# Fitting a minibinder to a TetR-type surface

A binder at this site faces a mixed chemical problem: it must cover nonpolar side chains while accommodating nearby charges and polar groups that are costly to pull away from water. The target is an HTH tetR-type domain-containing protein from Actinomycetes, and the binder is an 89-residue minibinder.

Target sequence: MITATTPKGERRRQALVAAAAELLLEGGFDAVRHRSVATRADLPLASTTYYFESLEDLIARAVEFSGNAELEAMRRRIGEVSHRRRGAEATVELVLDLLIGGDWQDEAARGQLIARYERSVASARHPELREVQLRLRAQLEELLADVLRRSDRGVRAEHLRRLVAVVDGAVVAALTENDPDPRRMARAALLEVIDIVAPPLRSPGPEHVNGHGVRQLD

Starting binder: MKKKEFIRKLEEALLAVRNQPFEEAKAALRAFFAQNSGTDFQAEYELLAQMLEDFFDMFDDLLEDGDVPEENLTPTFVDTFIKMVRANF

Folding the sequences together gives this model.
Amino acid sequence: MITATTPKGERRRQALVAAAAELLLEGGFDAVRHRSVATRADLPLASTTYYFESLEDLIARAVEFSGNAELEAMRRRIGEVSHRRRGAEATVELVLDLLIGGDWQDEAARGQLIARYERSVASARHPELREVQLRLRAQLEELLADVLRRSDRGVRAEHLRRLVAVVDGAVVAALTENDPDPRRMARAALLEVIDIVAPPLRSPGPEHVNGHGVRQLD
Amino acid sequence: MKKKEFIRKLEEALLAVRNQPFEEAKAALRAFFAQNSGTDFQAEYELLAQMLEDFFDMFDDLLEDGDVPEENLTPTFVDTFIKMVRANF
Repeated sequence: MITATTPKGERRRQALVAAAAELLLEGGFDAVRHRSVATRADLPLASTTYYFESLEDLIARAVEFSGNAELEAMRRRIGEVSHRRRGAEATVELVLDLLIGGDWQDEAARGQLIARYERSVASARHPELREVQLRLRAQLEELLADVLRRSDRGVRAEHLRRLVAVVDGAVVAALTENDPDPRRMARAALLEVIDIVAPPLRSPGPEHVNGHGVRQLD
Repeated sequence: MKKKEFIRKLEEALLAVRNQPFEEAKAALRAFFAQNSGTDFQAEYELLAQMLEDFFDMFDDLLEDGDVPEENLTPTFVDTFIKMVRANF
């Protein structure tokens, strides 16, 4: 890939990536073509061929651009989450806010959620997308770990992947329902497993508990 | 001339000018299009001719901006234009 050496060249490159990201959201992978991207960015057709090795490369950069923007927004939201012990229900709501986001009834939020699963499945056929998706997933798992730690819960790498997989499966399954409600499906699945895969870090010590009282953990 | 034959000759013409100064390469490629204008794919021929001029303009800007040194200008143009033709035609 030829890298721009001037501020103007870098602005052209970034404009092409942003244009490709817009097209991808609007019409999927088929909407992203050299001419369409150049037109959207108001740049010559030559620019897409000059700055990117291939259309697949440009699409991968667009997916990375969108994914990084989403992760940055998530980091800001998580930064506002107080550090305190949380029960299963409160913890699951924070996990759902992170992994699903907005209201399914909102068309924009629905489109973003669907686009996320479309690119995940597409990565099976596109090696450059797979590399990008793995990096984005690792960062998402770091954010998930942060949410769990802020809720005073155990964090293990294998369990983070399981939590994401549980939500992913619930969302995909919900998409085929007559009245899809992916958040409700994912909530139900997470509530069954959250205390097992992310248990509260502290149990009352002998000094703080006068017996074997019932705790939020089972 | 048929499209496949034109494309093959175009790639040959591009490679032939690869090591020439950019203004000489432009002149040679314009002449190539003019000399081979009798095609059975006229709409695509005209699109390619317009793309050629758009690419000339882009590469003049790249030189002016300092993104491509003059000694690399023609080789970079040729390689980029061939890549575009192969991807779209």

All structures and changes in binding here are computed, not measured. Each step modifies the baseline, meaning the best design so far, and is compared with it.

## Helix 3 and the following loop

Q: Binder Met51, in helix 3, rests against target Leu45. How does M51E affect recognition of the target?

A: Predicted recognition improves greatly, and M51E enters the baseline. Glu51 still touches Leu45 and adds a hydrogen bond to its backbone. Binder Asp54 and Met58 reach target Pro44, while Asp61 replaces Asp67 in a salt bridge to target Arg12. A carboxylate probably suits this spot, with backbone available for bonding and target Arg35 nearby.

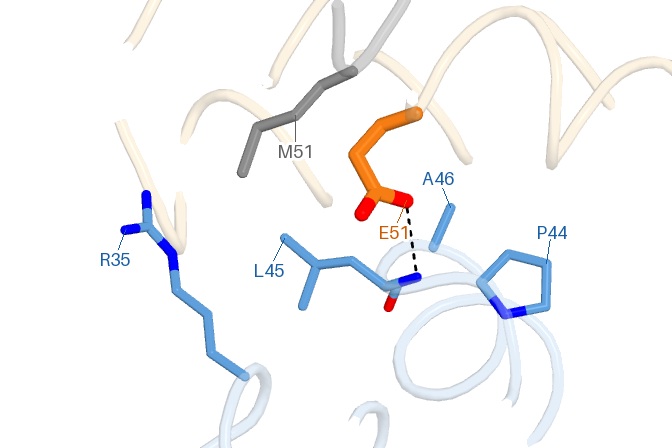
M51E beside target Arg35, Pro44, Leu45 and Ala46, with the old side chain gray, the new one orange and target residues blue. In every panel, a dashed line is a polar contact in that particular model; a bond that most other predictions lack is treated as absent in the text.

Q: Binder Asp67, in a loop, touches target Thr5 and Thr6 and hydrogen-bonds to Thr6. Is D67K a gain-of-affinity substitution?

A: No, predicted affinity falls, so Asp67 stays. Lys67 touches Thr6 without the hydrogen bonds, and binder Asp65 loses its salt bridge to target Arg12. Lysine cannot accept those bonds, and its charge is probably unwelcome near arginine.

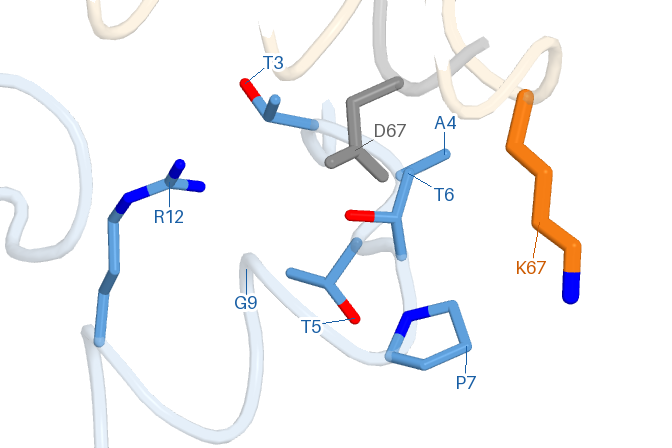
D67K near target Thr5, Thr6 and Arg12.

Q: Binder Glu51 bonds to the backbone of target Leu45, while binder loop residue Pro69 has no lasting target contact. Would dropping E51L+P69T mean missing a better binder?

A: No, drop it; modelled binding declines sharply. Leu51 only grazes Leu45, and Thr69 stays off the target. Losing the carboxylate is the likeliest cause, given the first step, though replacing proline could also loosen the loop.

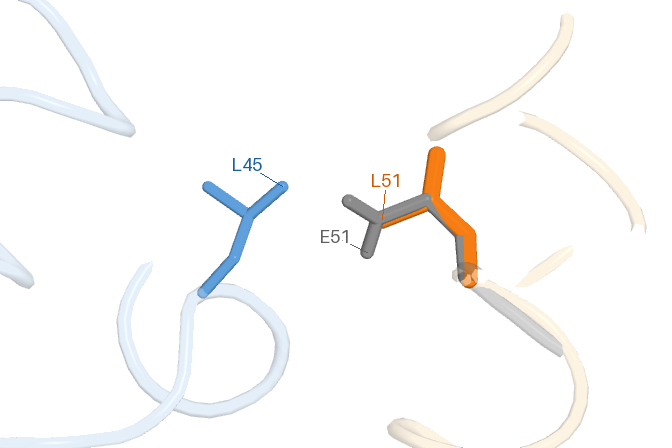
E51L beside target Leu45, with the old binder overlaid on the new pose.

Q: Binder Ile7, in helix 1, lies off the interface, while Asp67 engages target Thr5 and Thr6. I7V+D67E: keep or toss, binding-wise?

A: Either; predicted binding is about the same, and the baseline stands. Val7 stays clear of the target, while Glu67 hydrogen-bonds to Thr6 and reaches target Tyr50. This loop seems to accommodate either acid.

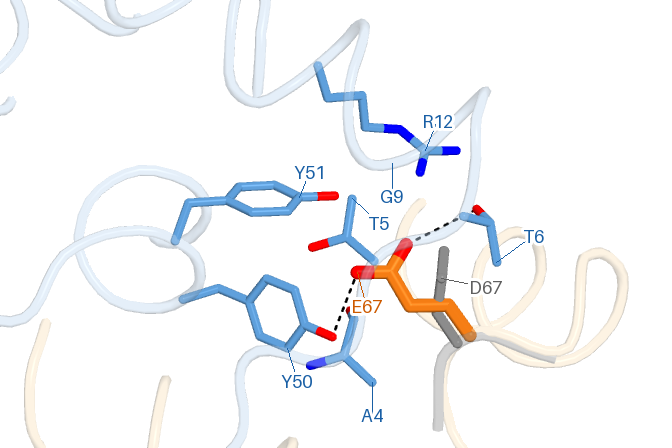
D67E among target Thr5, Thr6, Arg12 and Tyr50.

## Helix 4 and the central patch

Q: In helix 4, binder Lys83 touches target Thr49, and Met84 lies against target Leu45 and Ala46. Does K83L+M84Y represent an improvement in binding?

A: No, a large regression is predicted, and the pair is set aside. Leu83 hardly reaches Thr49, while Tyr84 adds it to the contacts methionine makes. Binder Asn88 loses its hold on target Arg35 and Leu45. The bulky ring may disturb how the helix sits, but this step cannot separate the two substitutions.

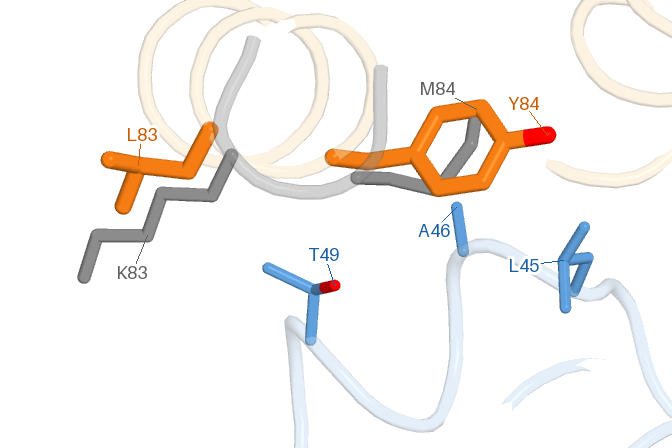
K83L+M84Y facing target Leu45, Ala46 and Thr49.

Q: Binder Asn88, in helix 4, touches target His34 and Leu45 and has a backbone hydrogen bond with Arg35. Is N88Q expected to increase affinity?

A: No; essentially no change is expected, so Asn88 remains. Gln88 preserves the packing but loses the hydrogen bond, which suggests that this bond contributes little.

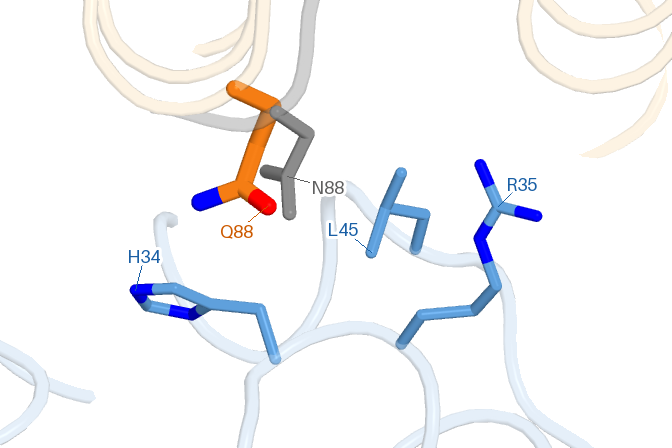
N88Q beside target His34, Arg35 and Leu45.

Q: Binder Phe55, in helix 3, meets target Ala46, and the terminal Phe89 leans on target Arg35. What does F55A+F89Y do to recognition?

A: Predicted recognition improves, and both substitutions join the baseline. Ala55 scarcely meets Ala46, which binder Met58 and Thr80 now contact. Tyr89 hydrogen-bonds to Arg35, and binder Glu51 trades its bond to the Leu45 backbone for a salt bridge with that arginine. Removing the ring at 55 may let its neighbours settle onto the target, although neither substitution is tested alone.

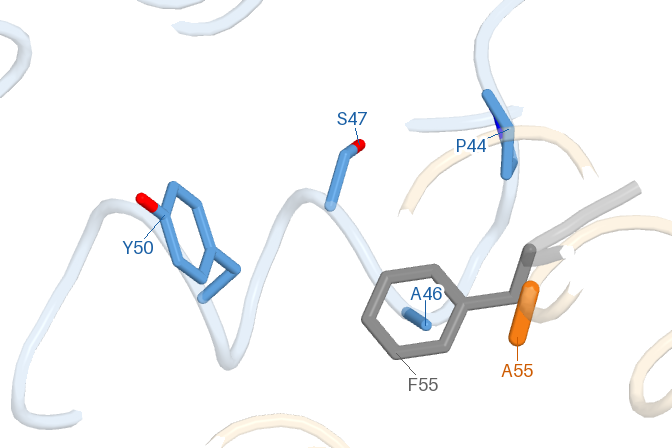
F55A opposite target Pro44, Ala46, Ser47 and Tyr50.

Q: Binder Tyr89 now hydrogen-bonds to target Arg35. Does Y89Q bring a gain in affinity?

A: No, computed affinity is about unchanged, and the baseline retains Tyr89. Gln89 makes no persistent target contact. The tyrosine's bond therefore looks dispensable, pointing indirectly to F55A as the more useful half of the preceding step.

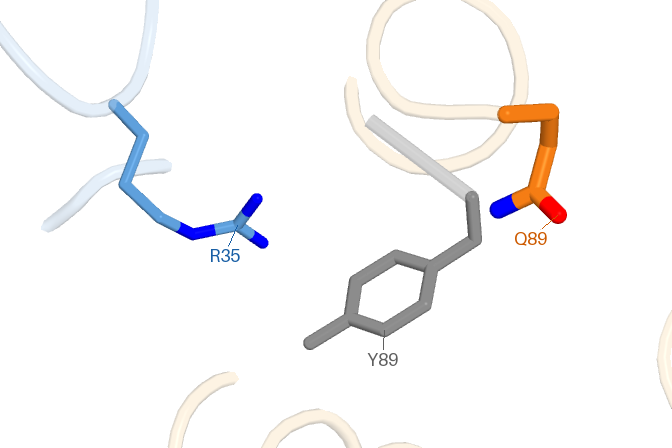
Y89Q near target Arg35.

Q: In helix 4, binder Asp79 has no stable target contact, while Thr80 touches target Ala46, Thr49 and Tyr50, with a backbone hydrogen bond to Thr49. Would leaving out D79E+T80V mean missing a better binder?

A: No, it is predicted to bind about the same and is not carried forward. Glu79 remains unengaged, and Val80 reproduces threonine's contacts. The small branched shape probably matters more than the hydroxyl.

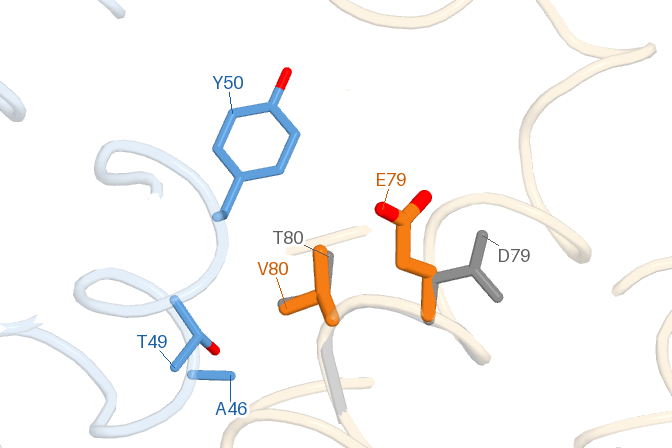
D79E+T80V by target Ala46, Thr49 and Tyr50.

## An outlying loop and the interface rim

Q: Binder Gly38 lies in a loop away from the target. For binding, is G38N one to keep or toss?

A: Either; modelled binding is essentially unaffected, and Gly38 stays. Asn38 is also out of reach, which likely explains the tolerance. Binder Asp67 loses a hydrogen bond to target Thr5 at no evident cost.

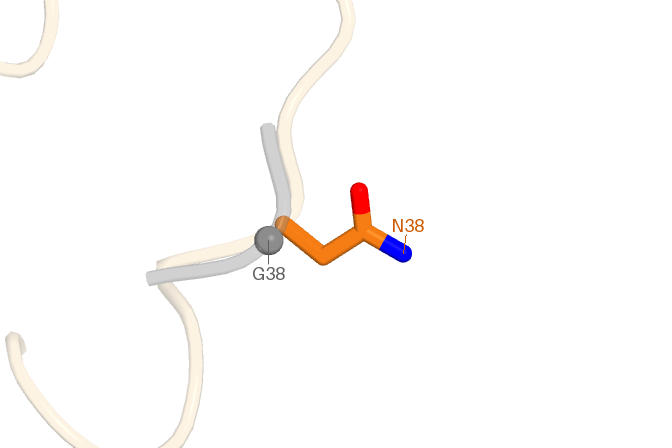
G38N, with no target residue close enough to be drawn.

Q: Binder Met84 rests on target Leu45 and Ala46, and Tyr89 bonds to target Arg35. Is M84W+Y89Q an improvement in binding?

A: No, the prediction is a regression, so the baseline holds. Trp84 extends its contacts to target Thr49, Gln89 disengages, and binder Asn88 leaves Leu45. Since Y89Q alone is about neutral, tryptophan is the likely cause. As with Tyr84, the ring may be too bulky, though the contacts do not establish this.

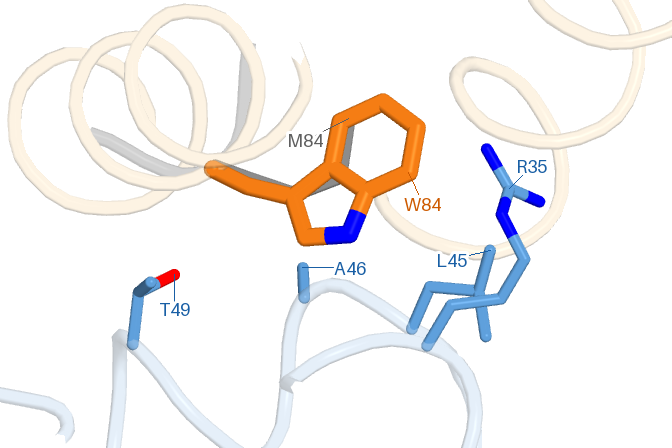
M84W among target Arg35, Leu45, Ala46 and Thr49.

Q: In helix 3, binder Leu47 just brushes target Arg35, and Phe59 lies against target Tyr50. Should L47K+F59M be expected to raise affinity?

A: No; little change is expected, and neither substitution is adopted. Lys47 puts a positive charge near Arg35, and Met59 loses steady contact with Tyr50. Both look unfavorable, so the contacts do not explain the tolerance.

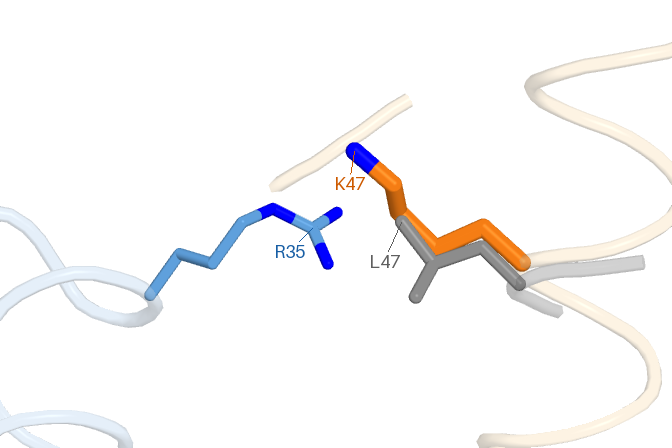
L47K beside target Arg35.

Q: Binder Thr80 nestles against target Ala46, Thr49 and Tyr50, while Lys83 touches Thr49 and bonds to its backbone. How well does T80Q+K83Y recognise the target?

A: Predicted recognition suffers, and the baseline is retained. Gln80 keeps only Tyr50, while Tyr83 touches target Thr49 and Glu53 and bonds to the backbone of Glu53 and Ser54. Binder Thr76 and Ala87 lose target Tyr50 and His34, respectively. Poorer packing along helix 4 may outweigh the new bonds, with either substitution possibly responsible.

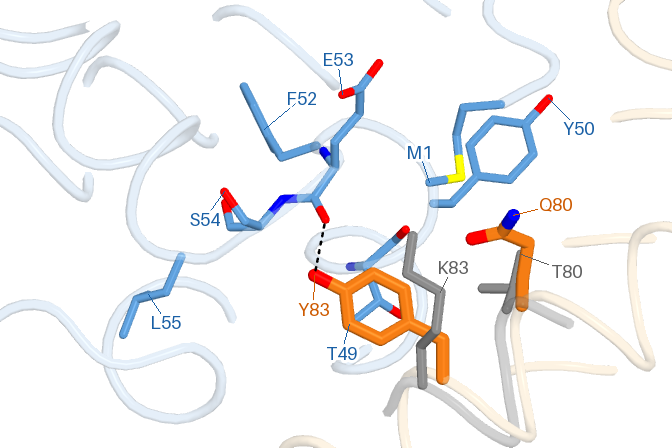
T80Q+K83Y near target Thr49, Tyr50, Glu53 and Ser54.

Q: Binder Glu51 forms a salt bridge with target Arg35 and touches Leu45. Is E51D a gain-of-affinity substitution?

A: No, predicted affinity stays about level, so Glu51 remains. Asp51 keeps both interactions, suggesting that the acidic group matters more here than side-chain length.

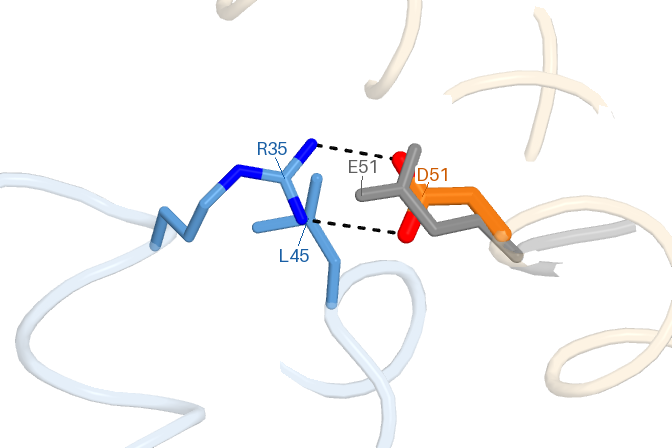
E51D beside target Arg35 and Leu45.

Q: Binder Lys83 contacts target Thr49 and hydrogen-bonds to its backbone. Would omitting K83E mean overlooking a better binder?

A: No, computed binding is much the same, and Lys83 stays. Glu83 loses the hydrogen bond but still lies against Thr49. Contact through the side chain's carbon stem may count for more than its charge.

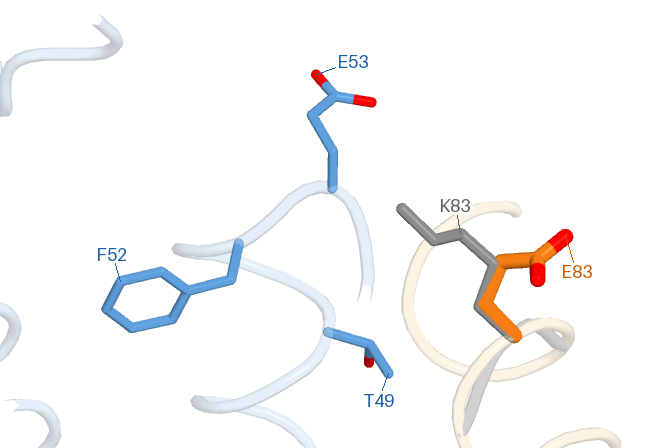
K83E by target Thr49, Phe52 and Glu53.

## The interface as a whole

The best design overall carries M51E+F55A+F89Y and is predicted to bind far better than the start, with a confidently modelled interface.

Final binder: MKKKEFIRKLEEALLAVRNQPFEEAKAALRAFFAQNSGTDFQAEYELLAQELEDAFDMFDDLLEDGDVPEENLTPTFVDTFIKMVRANY

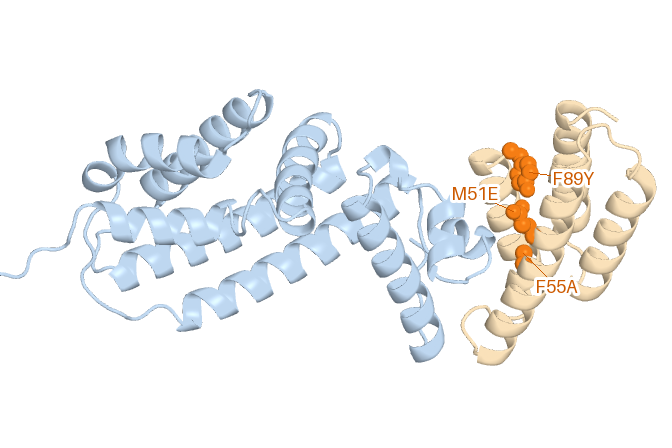
The final complex, with the target pale blue, the binder pale orange and side chains that differ from the start as orange spheres.

The predictions favor a compact, largely nonpolar center flanked by acids. Binder position 51 gives the clearest signal, preferring glutamate or aspartate near target Arg35 and Leu45. Position 67 likewise suits either acid for bonding to target Thr6, while binder Asp65 pairs with target Arg12.

In the center, binder Met58, Phe59, Leu62, Val68, Thr76 and Thr80 gather around target Tyr50. Threonine or valine fits position 80, flexible methionine suits 84, and a small residue probably helps at 55. Positions 88 and 89 accept glutamine, and 83 accepts either charge.

The predictions argue against nonpolar side chains at 51 and lysine at 67. With less certainty, because the evidence comes from paired substitutions, they also discourage large aromatic rings at 84 and enlarging 80 and 83 together.